The target is a bacterial protein of the DUF4363 family, possibly a single domain of it. Its binding site is a largely helical surface of mixed nonpolar and charged side chains, which a 63-residue minibinder met mainly through its first and third helices. Nothing was measured: all structures and outcomes here are computed predictions.

Target sequence: MKQFISLSLLLFLIITTTSQAGNFSEEAGIMYIQSHMANEMLYSCEKLSPEFAKVNEMLIANWKANNKNTLKVGKKFSDHDAKTQGYKFEEMLAKQKKQILDKTNKMEGQKLADQCALALSVFMRETFK

Starting binder sequence: MIDELLELIVEMLKSDPSLEELREEYEEKIEDLKENGSEEEKEEFAIKFFEKVIQVKEEEMRK

In silico complex, binder last:
Amino acid sequence: MKQFISLSLLLFLIITTTSQAGNFSEEAGIMYIQSHMANEMLYSCEKLSPEFAKVNEMLIANWKANNKNTLKVGKKFSDHDAKTQGYKFEEMLAKQKKQILDKTNKMEGQKLADQCALALSVFMRETFK
Amino acid sequence: MIDELLELIVEMLKSDPSLEELREEYEEKIEDLKENGSEEEKEEFAIKFFEKVIQVKEEEMRK
């Protein structure tokens, strides 16, 4: 019945939900989830090179600061969605984190590089110009 | 914040020997950006630079 979007699909939806079709609250909810699993999303970069760990930390902090108001909207949407869909946010989040880490740990070569590049584009993108 | 990111880029170049060619190629550009670069120019550089780092590290992992 209740279907959680896989992380690959979640990243895909983020690209598509920046179109005009989406509900702003729904887009904000996706960003809120991303704010909680940003480290896991960027882990592919750290796997390529440990020096990305400090870069990732700074990018995440800056991204959260730049999107602070959107993340407040996202939290409200996410809290409402969890209540109405009957799931616990922390349990859903833990599943998503495990899925991306397990997937990333199996990635090599170009797949790993592509995953890193995609994640960086999310957290380096200016979303409120 | 972008200035802090440029400092992390410099640190990355110093600590990873596999990036020596990138350090030699971009060392002067980074210094110029610190002195004369707009925020937008620094951001564009950082994005392109990380793409190059990713490429170098991917090639290292391929044996």

Each variant was made from, and compared with, the running best, initially the starting design. All edits were in the binder.

## Variant 1: Leu8Gln + Glu58Lys

Leu8, in helix 1, lay against target Lys54, Val55 and Met58. Glu58, in helix 3, touched target Gly109, Gln110 and Ala113, hydrogen-bonding to the Gln110 backbone. The variant was a poorer predicted binder. Gln8 lost target Val55, and Lys58 lost target Gly109 and the hydrogen bond. Either loss could have contributed.

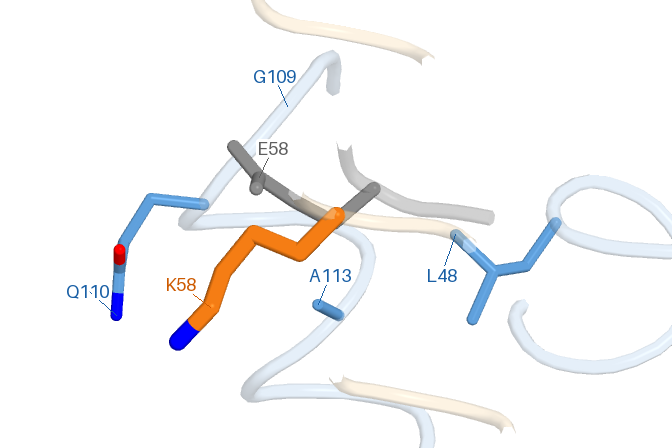
Glu58Lys near target Gly109, Gln110 and Ala113, with the old side chain gray, the new one orange and target residues blue. Throughout, dashed lines are the polar contacts of just the one model drawn; the text goes by what most predictions agree on, which may be fewer bonds.

## Variant 2: Glu11Ala + Glu58Asp

Glu11, in helix 1, formed a salt bridge with target Lys54, while Glu58 bonded to the target Gln110 backbone. These edits gave a poorer predicted binder. Ala11 made no steady contact and the shorter Asp58 reached only target Ala113. New hydrogen bonds from binder Ser15 and Arg62 apparently did not compensate.

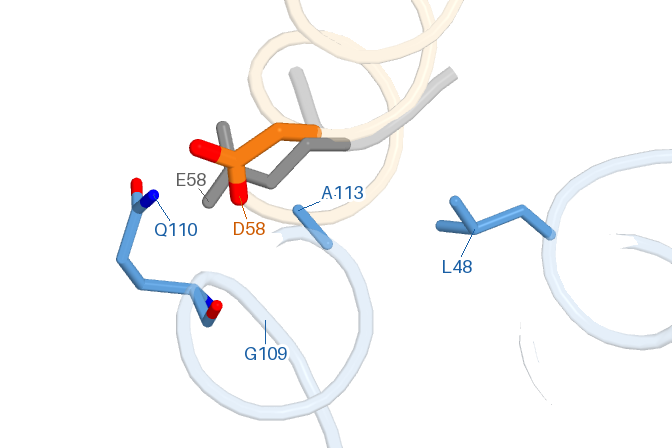
Glu58Asp beside target Leu48, Gly109, Gln110 and Ala113.

## Variant 3: Leu5Phe + Met12Tyr

In helix 1, Leu5 touched target Met58 and Leu59, and Met12 touched target Glu51 and Phe52. The result was a far poorer predicted binder, with no reliable placement on the target. One or both rings may have been too bulky for this face of the helix.

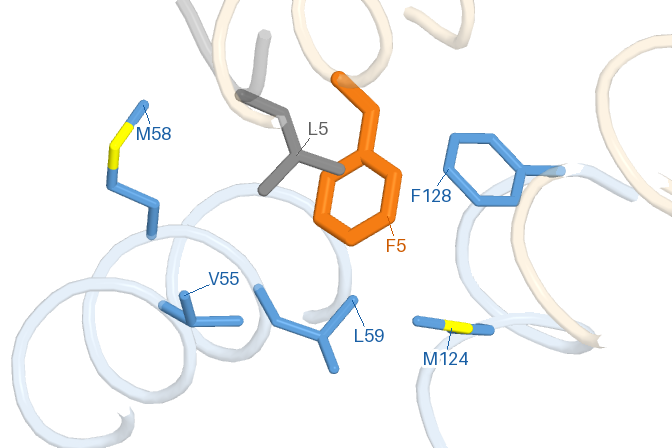
Leu5Phe among target Val55, Met58, Leu59, Met124 and Phe128.

## Variant 4: Leu8Pro + Val53Met

Leu8 covered target Lys54, Val55 and Met58, and Val53, in helix 3, met target Phe52. This variant was a much poorer predicted binder and could not be positioned confidently. Proline lacks the backbone NH that a helix needs and probably disturbed helix 1, though Met53 was not tested separately.

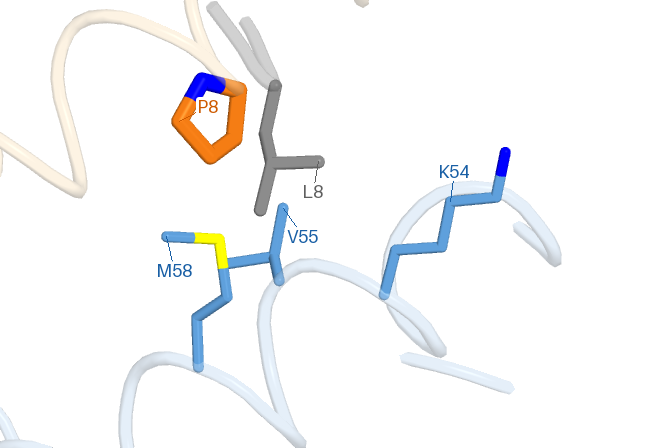
Leu8Pro next to target Lys54, Val55 and Met58.

## Variant 5: Asp16His + Glu58Leu

Asp16, in a loop, sat near the like-charged target Glu51, and Glu58 lay along target Gly109, Gln110 and Ala113. A poorer predicted binder resulted. His16 touched target Glu51, but Leu58 gave up target Ala113 and the backbone hydrogen bond, and binder Met12 and Met61 lost nonpolar contacts. Those losses may have outweighed any relief of repulsion.

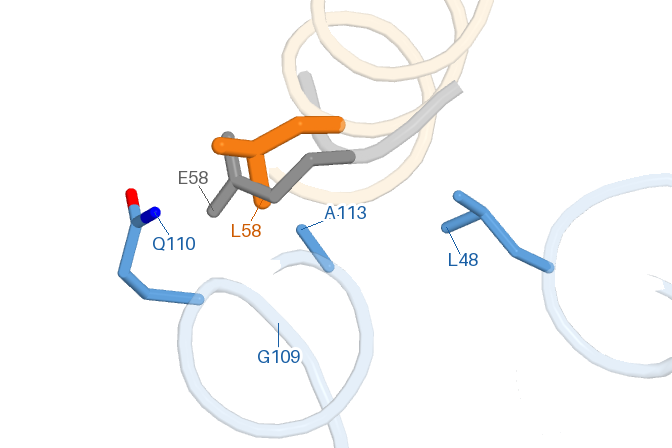
Glu58Leu alongside target Leu48, Gly109, Gln110 and Ala113.

## Variant 6: Met12Leu + Glu43Asp

Met12 rested on target Glu51 and Phe52, while Glu43, in helix 3, lay close to the like-charged target Glu126. Although both edits were conservative, the variant was a far poorer predicted binder, without a dependable bound structure. Methionine's flexible reach may have mattered, but no contacts were available to explain the drop.

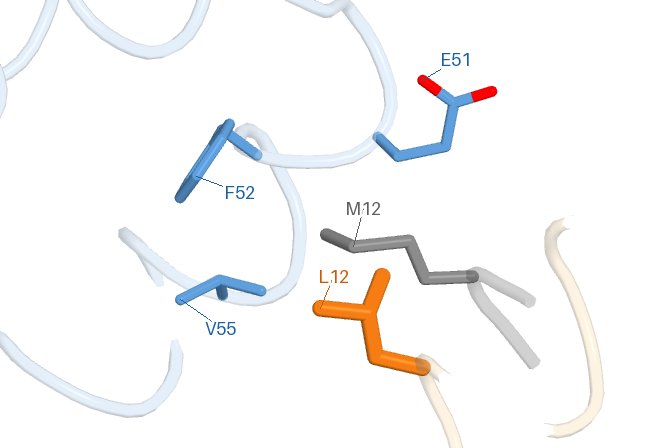
Met12Leu near target Glu51, Phe52 and Val55.

## Variant 7: Glu4Lys + Glu11Leu

Glu4, in helix 1, contacted target Met58, and Glu11 paired with target Lys54. Replacing both produced a much poorer predicted binder whose position was uncertain. Leucine cannot form the salt bridge, and the added positive charge may have suited a surface bearing Lys54 badly.

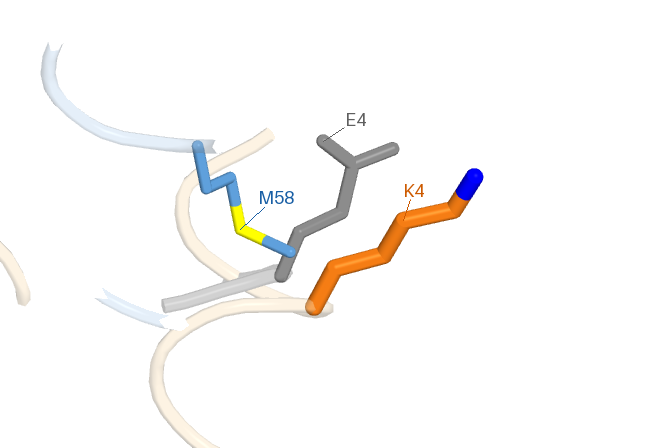
Glu4Lys beside target Met58.

## Variant 8: Glu43Val + Glu58Ala

Glu43 lay near target Glu126, and Glu58 contacted target Gly109, Gln110 and Ala113. The variant was a far better predicted binder and became the running best. Val43 met target Phe128, while Ala58 only grazed the target. Binder Glu44 gained a salt bridge with target Arg125, and binder Leu5 reached target Met124. Trading charge repulsion for nonpolar contact plausibly helped, and the small alanine may have eased the fit. Binder Glu58's hydrogen bond was evidently dispensable in this combination.

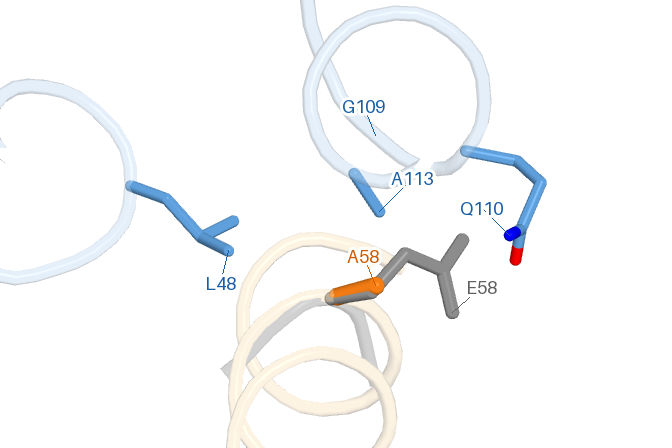
Glu58Ala facing target Leu48, Gly109, Gln110 and Ala113.

## Variant 9: Ile2Glu + Glu44Trp

In the running best, Ile2, in helix 1, touched target Phe128, and Glu44, in helix 3, paired with target Arg125. The edited design was a poorer predicted binder. Neither new residue held a steady contact, suggesting that the nonpolar contact, the salt bridge or both had been useful.

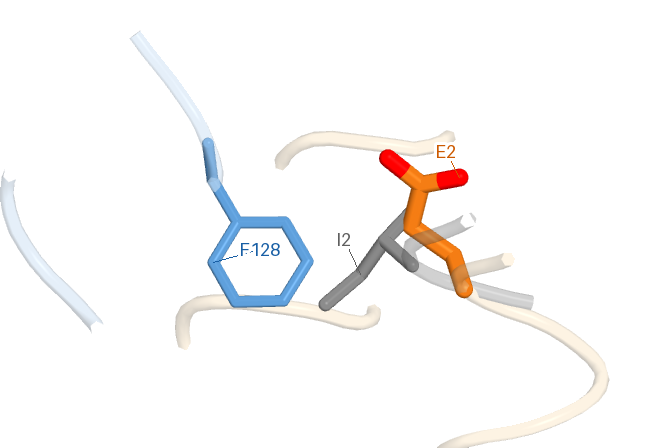
Ile2Glu near target Phe128.

## Variant 10: Val53Ile + Gln55Tyr

In helix 3, Val53 touched target Phe52 and Gln55 hydrogen-bonded to target Gln110. This pair made a better predicted binder and was carried forward. Ile53 stayed on target Phe52, while Tyr55 lay against target Gln110 and Ala113 and hydrogen-bonded to target Asp114. Tyrosine's broad ring and hydroxyl appear suited to this partly polar patch, although isoleucine's extra carbon may also have helped.

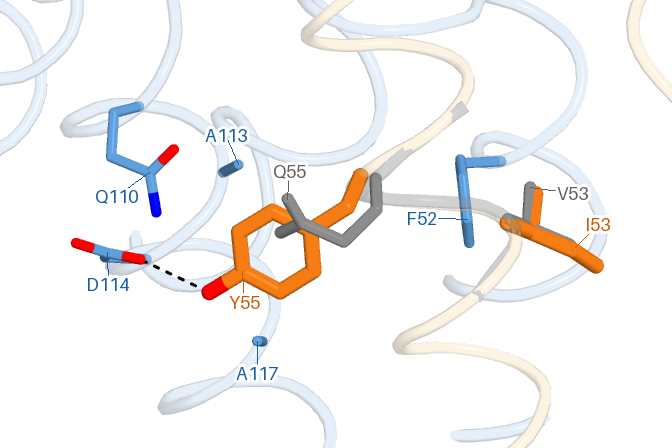
Gln55Tyr and Val53Ile with target Phe52, Gln110, Ala113, Asp114 and Ala117.

## Variant 11: Glu4Met + Ile54Ser

Glu4 touched target Met58, and Ile54, in helix 3, nestled among target Leu48, Phe52, Ala113, Cys116 and Ala117. The outcome was a far poorer predicted binder. Met4 merely brushed target Met58, and Ser54 kept only target Ala113. The small polar serine probably left a hydrophobic pocket underfilled.

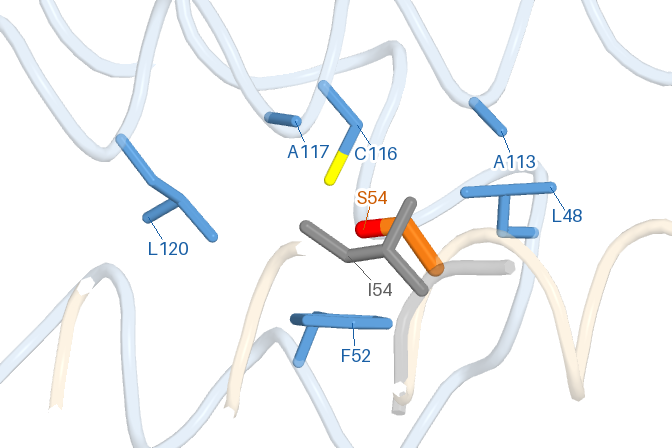
Ile54Ser among target Leu48, Phe52, Ala113, Cys116, Ala117 and Leu120.

## Variant 12: Phe50Met + Ile54Asp

Phe50, in helix 3, lay against target Phe52, Val55 and Leu120, one turn from Ile54 in its pocket. The variant was a much poorer predicted binder, and no trustworthy complex emerged. Burying a charged aspartate would probably be costly, and losing the neighbouring ring may have added to that cost.

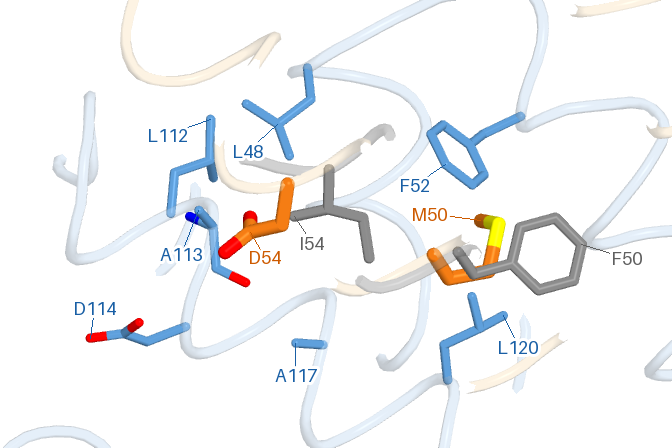
Ile54Asp and Phe50Met, overlaid on the earlier design's pose, near target Leu48, Phe52, Ala113, Ala117 and Leu120.

## Variant 13: Val43Phe + Ile54Met

Val43 contacted target Phe128, and Ile54 occupied the pocket by target Leu48 and Phe52. Together the edits yielded a far poorer predicted binder. Phe43 added target Met124, and Met54 exchanged target Ala113 for Leu120. However, binder Leu5 lost target Met124 and binder Glu44 lost its salt bridge, so the new shapes may have displaced their neighbours.

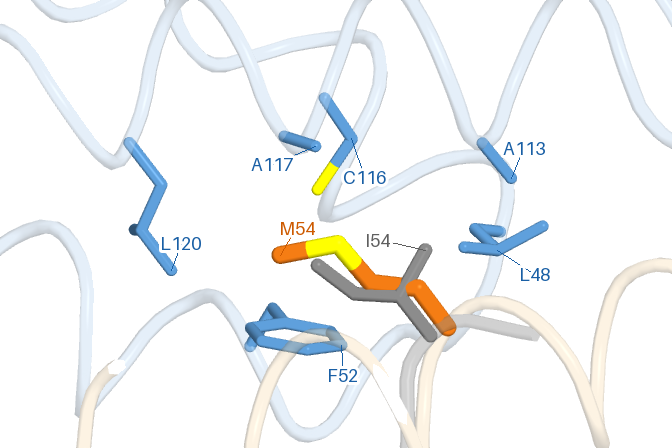
Ile54Met surrounded by target Leu48, Phe52, Ala113, Cys116, Ala117 and Leu120.

## Variant 14: Ile2Gln + Val43Phe

Ile2 and Val43 both rested on target Phe128. This design was a much poorer predicted binder. Both replacements kept that contact, and Phe43 also reached target Met124 and Arg125, but binder Leu5 again lost target Met124. Both Phe43 variants thus pointed toward crowding, although neither isolated the edit.

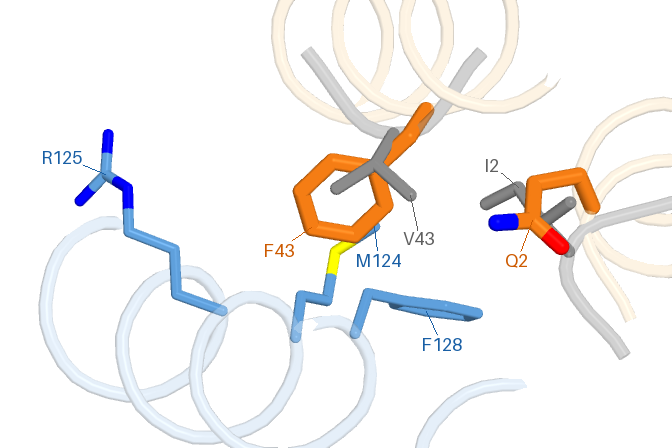
Val43Phe and Ile2Gln near target Met124, Arg125 and Phe128.

## Variant 15: Val43Ser + Tyr55Ile

Val43 met target Phe128, while Tyr55 touched target Gln110 and Ala113 and bonded to Asp114. A far poorer predicted binder came of the change. Ser43 still reached target Phe128, but Ile55 had no stable contact, and binder Glu11 lost its salt bridge. Isoleucine lacks tyrosine's reach and hydroxyl, and serine offers little nonpolar surface, so both may have contributed.

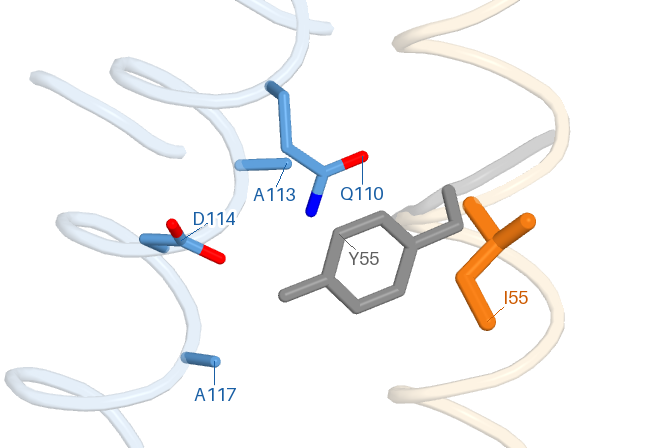
Tyr55Ile beside target Gln110, Ala113, Asp114 and Ala117.

## Variant 16: Ile2Trp + Lys57Ile

Ile2 lay on target Phe128, and Lys57, in helix 3, on target Leu48 and Ser49. The variant was a much poorer predicted binder. Trp2 only skimmed target Asn62, and Ile57 kept just target Leu48. Binder Met1 and Leu5 also lost target Phe128, suggesting that the large indole unsettled the start of helix 1.

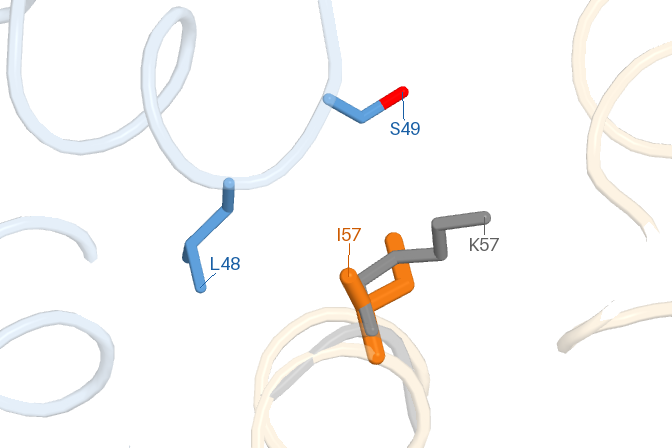
Lys57Ile next to target Leu48 and Ser49.

## Variant 17: Glu4Asp + Phe50Tyr

Glu4 contacted target Met58, and Phe50 contacted target Phe52, Val55 and Leu120. The edits gave a better predicted binder, which became the running best. Both new residues kept the same partners, preserving the acid and the ring. Binder Met1 gained a backbone hydrogen bond with target Asn62, and binder Leu5 reached target Leu59. Helix 1 may have settled better, but the contacts did not show which edit was responsible.

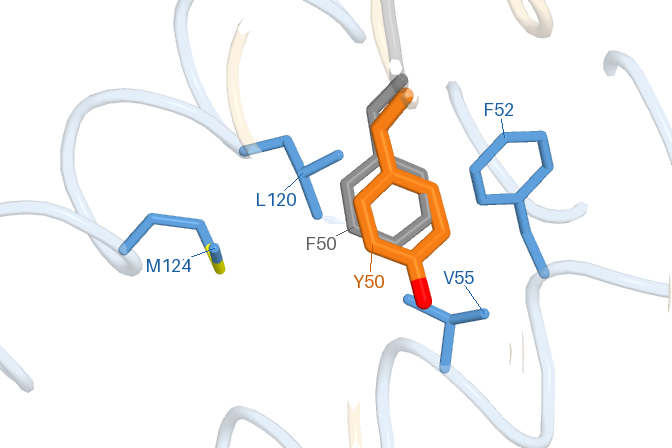
Phe50Tyr among target Phe52, Val55, Leu120 and Met124.

## Variant 18: Met1Gln + Lys57Leu

Met1, at the binder's N-terminus, made a backbone hydrogen bond with target Asn62, and Lys57 touched target Leu48 and Ser49. The variant was about as good a predicted binder as the running best, which was retained. Gln1 kept the bond, and Leu57 shifted to target Phe52. Both positions seemed to allow some variation, unless opposing effects cancelled.

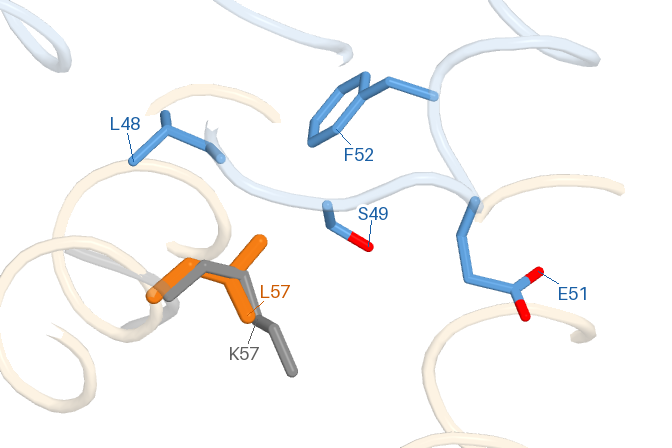
Lys57Leu near target Leu48, Ser49, Glu51 and Phe52.

## The resulting design

The overall best was variant 17, carrying Glu4Asp + Glu43Val + Phe50Tyr + Val53Ile + Gln55Tyr + Glu58Ala. It was a far better predicted binder than the start, with a confidently modelled interface.

Final binder sequence: MIDDLLELIVEMLKSDPSLEELREEYEEKIEDLKENGSEEEKVEFAIKFYEKIIYVKAEEMRK

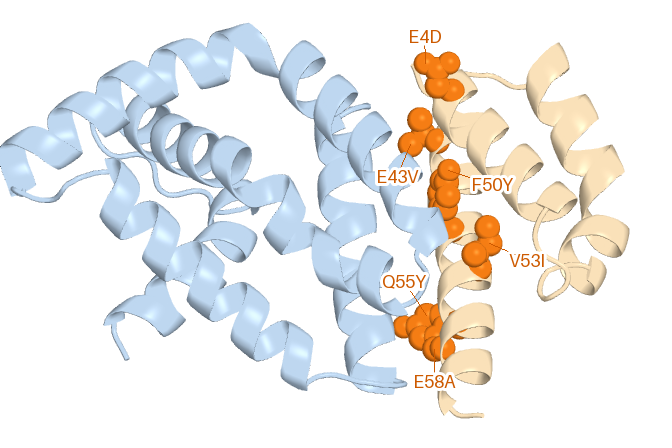
The whole final complex, with the target pale blue, the binder pale orange and side chains that differ from the start as orange spheres.

## What the target wants

Because edits came in pairs, single-position preferences remain inferences. The predictions favored a closely fitted, largely nonpolar core. On binder helix 3, that meant isoleucine at 54 in the pocket by target Leu48 and Phe52, an aromatic ring at 50, and a branched nonpolar residue at 53. Compact valine at 43 suited target Phe128, tyrosine at 55 suited target Gln110 and Asp114, and small alanine served at 58.

On binder helix 1, they favored Ile2, Leu5, Leu8 and Met12 along the surface running from target Phe128 past Met58 to Phe52, with an acid at 4. Binder glutamates at 11 and 44 complemented target Lys54 and Arg125.

The predictions argued against polar or charged residues at binder position 54, proline within helix 1, an acid facing target Glu126, and removal of either salt bridge. They also discouraged bulky rings at binder positions 2, 5, 12 and 43, where fit appeared to matter more than size.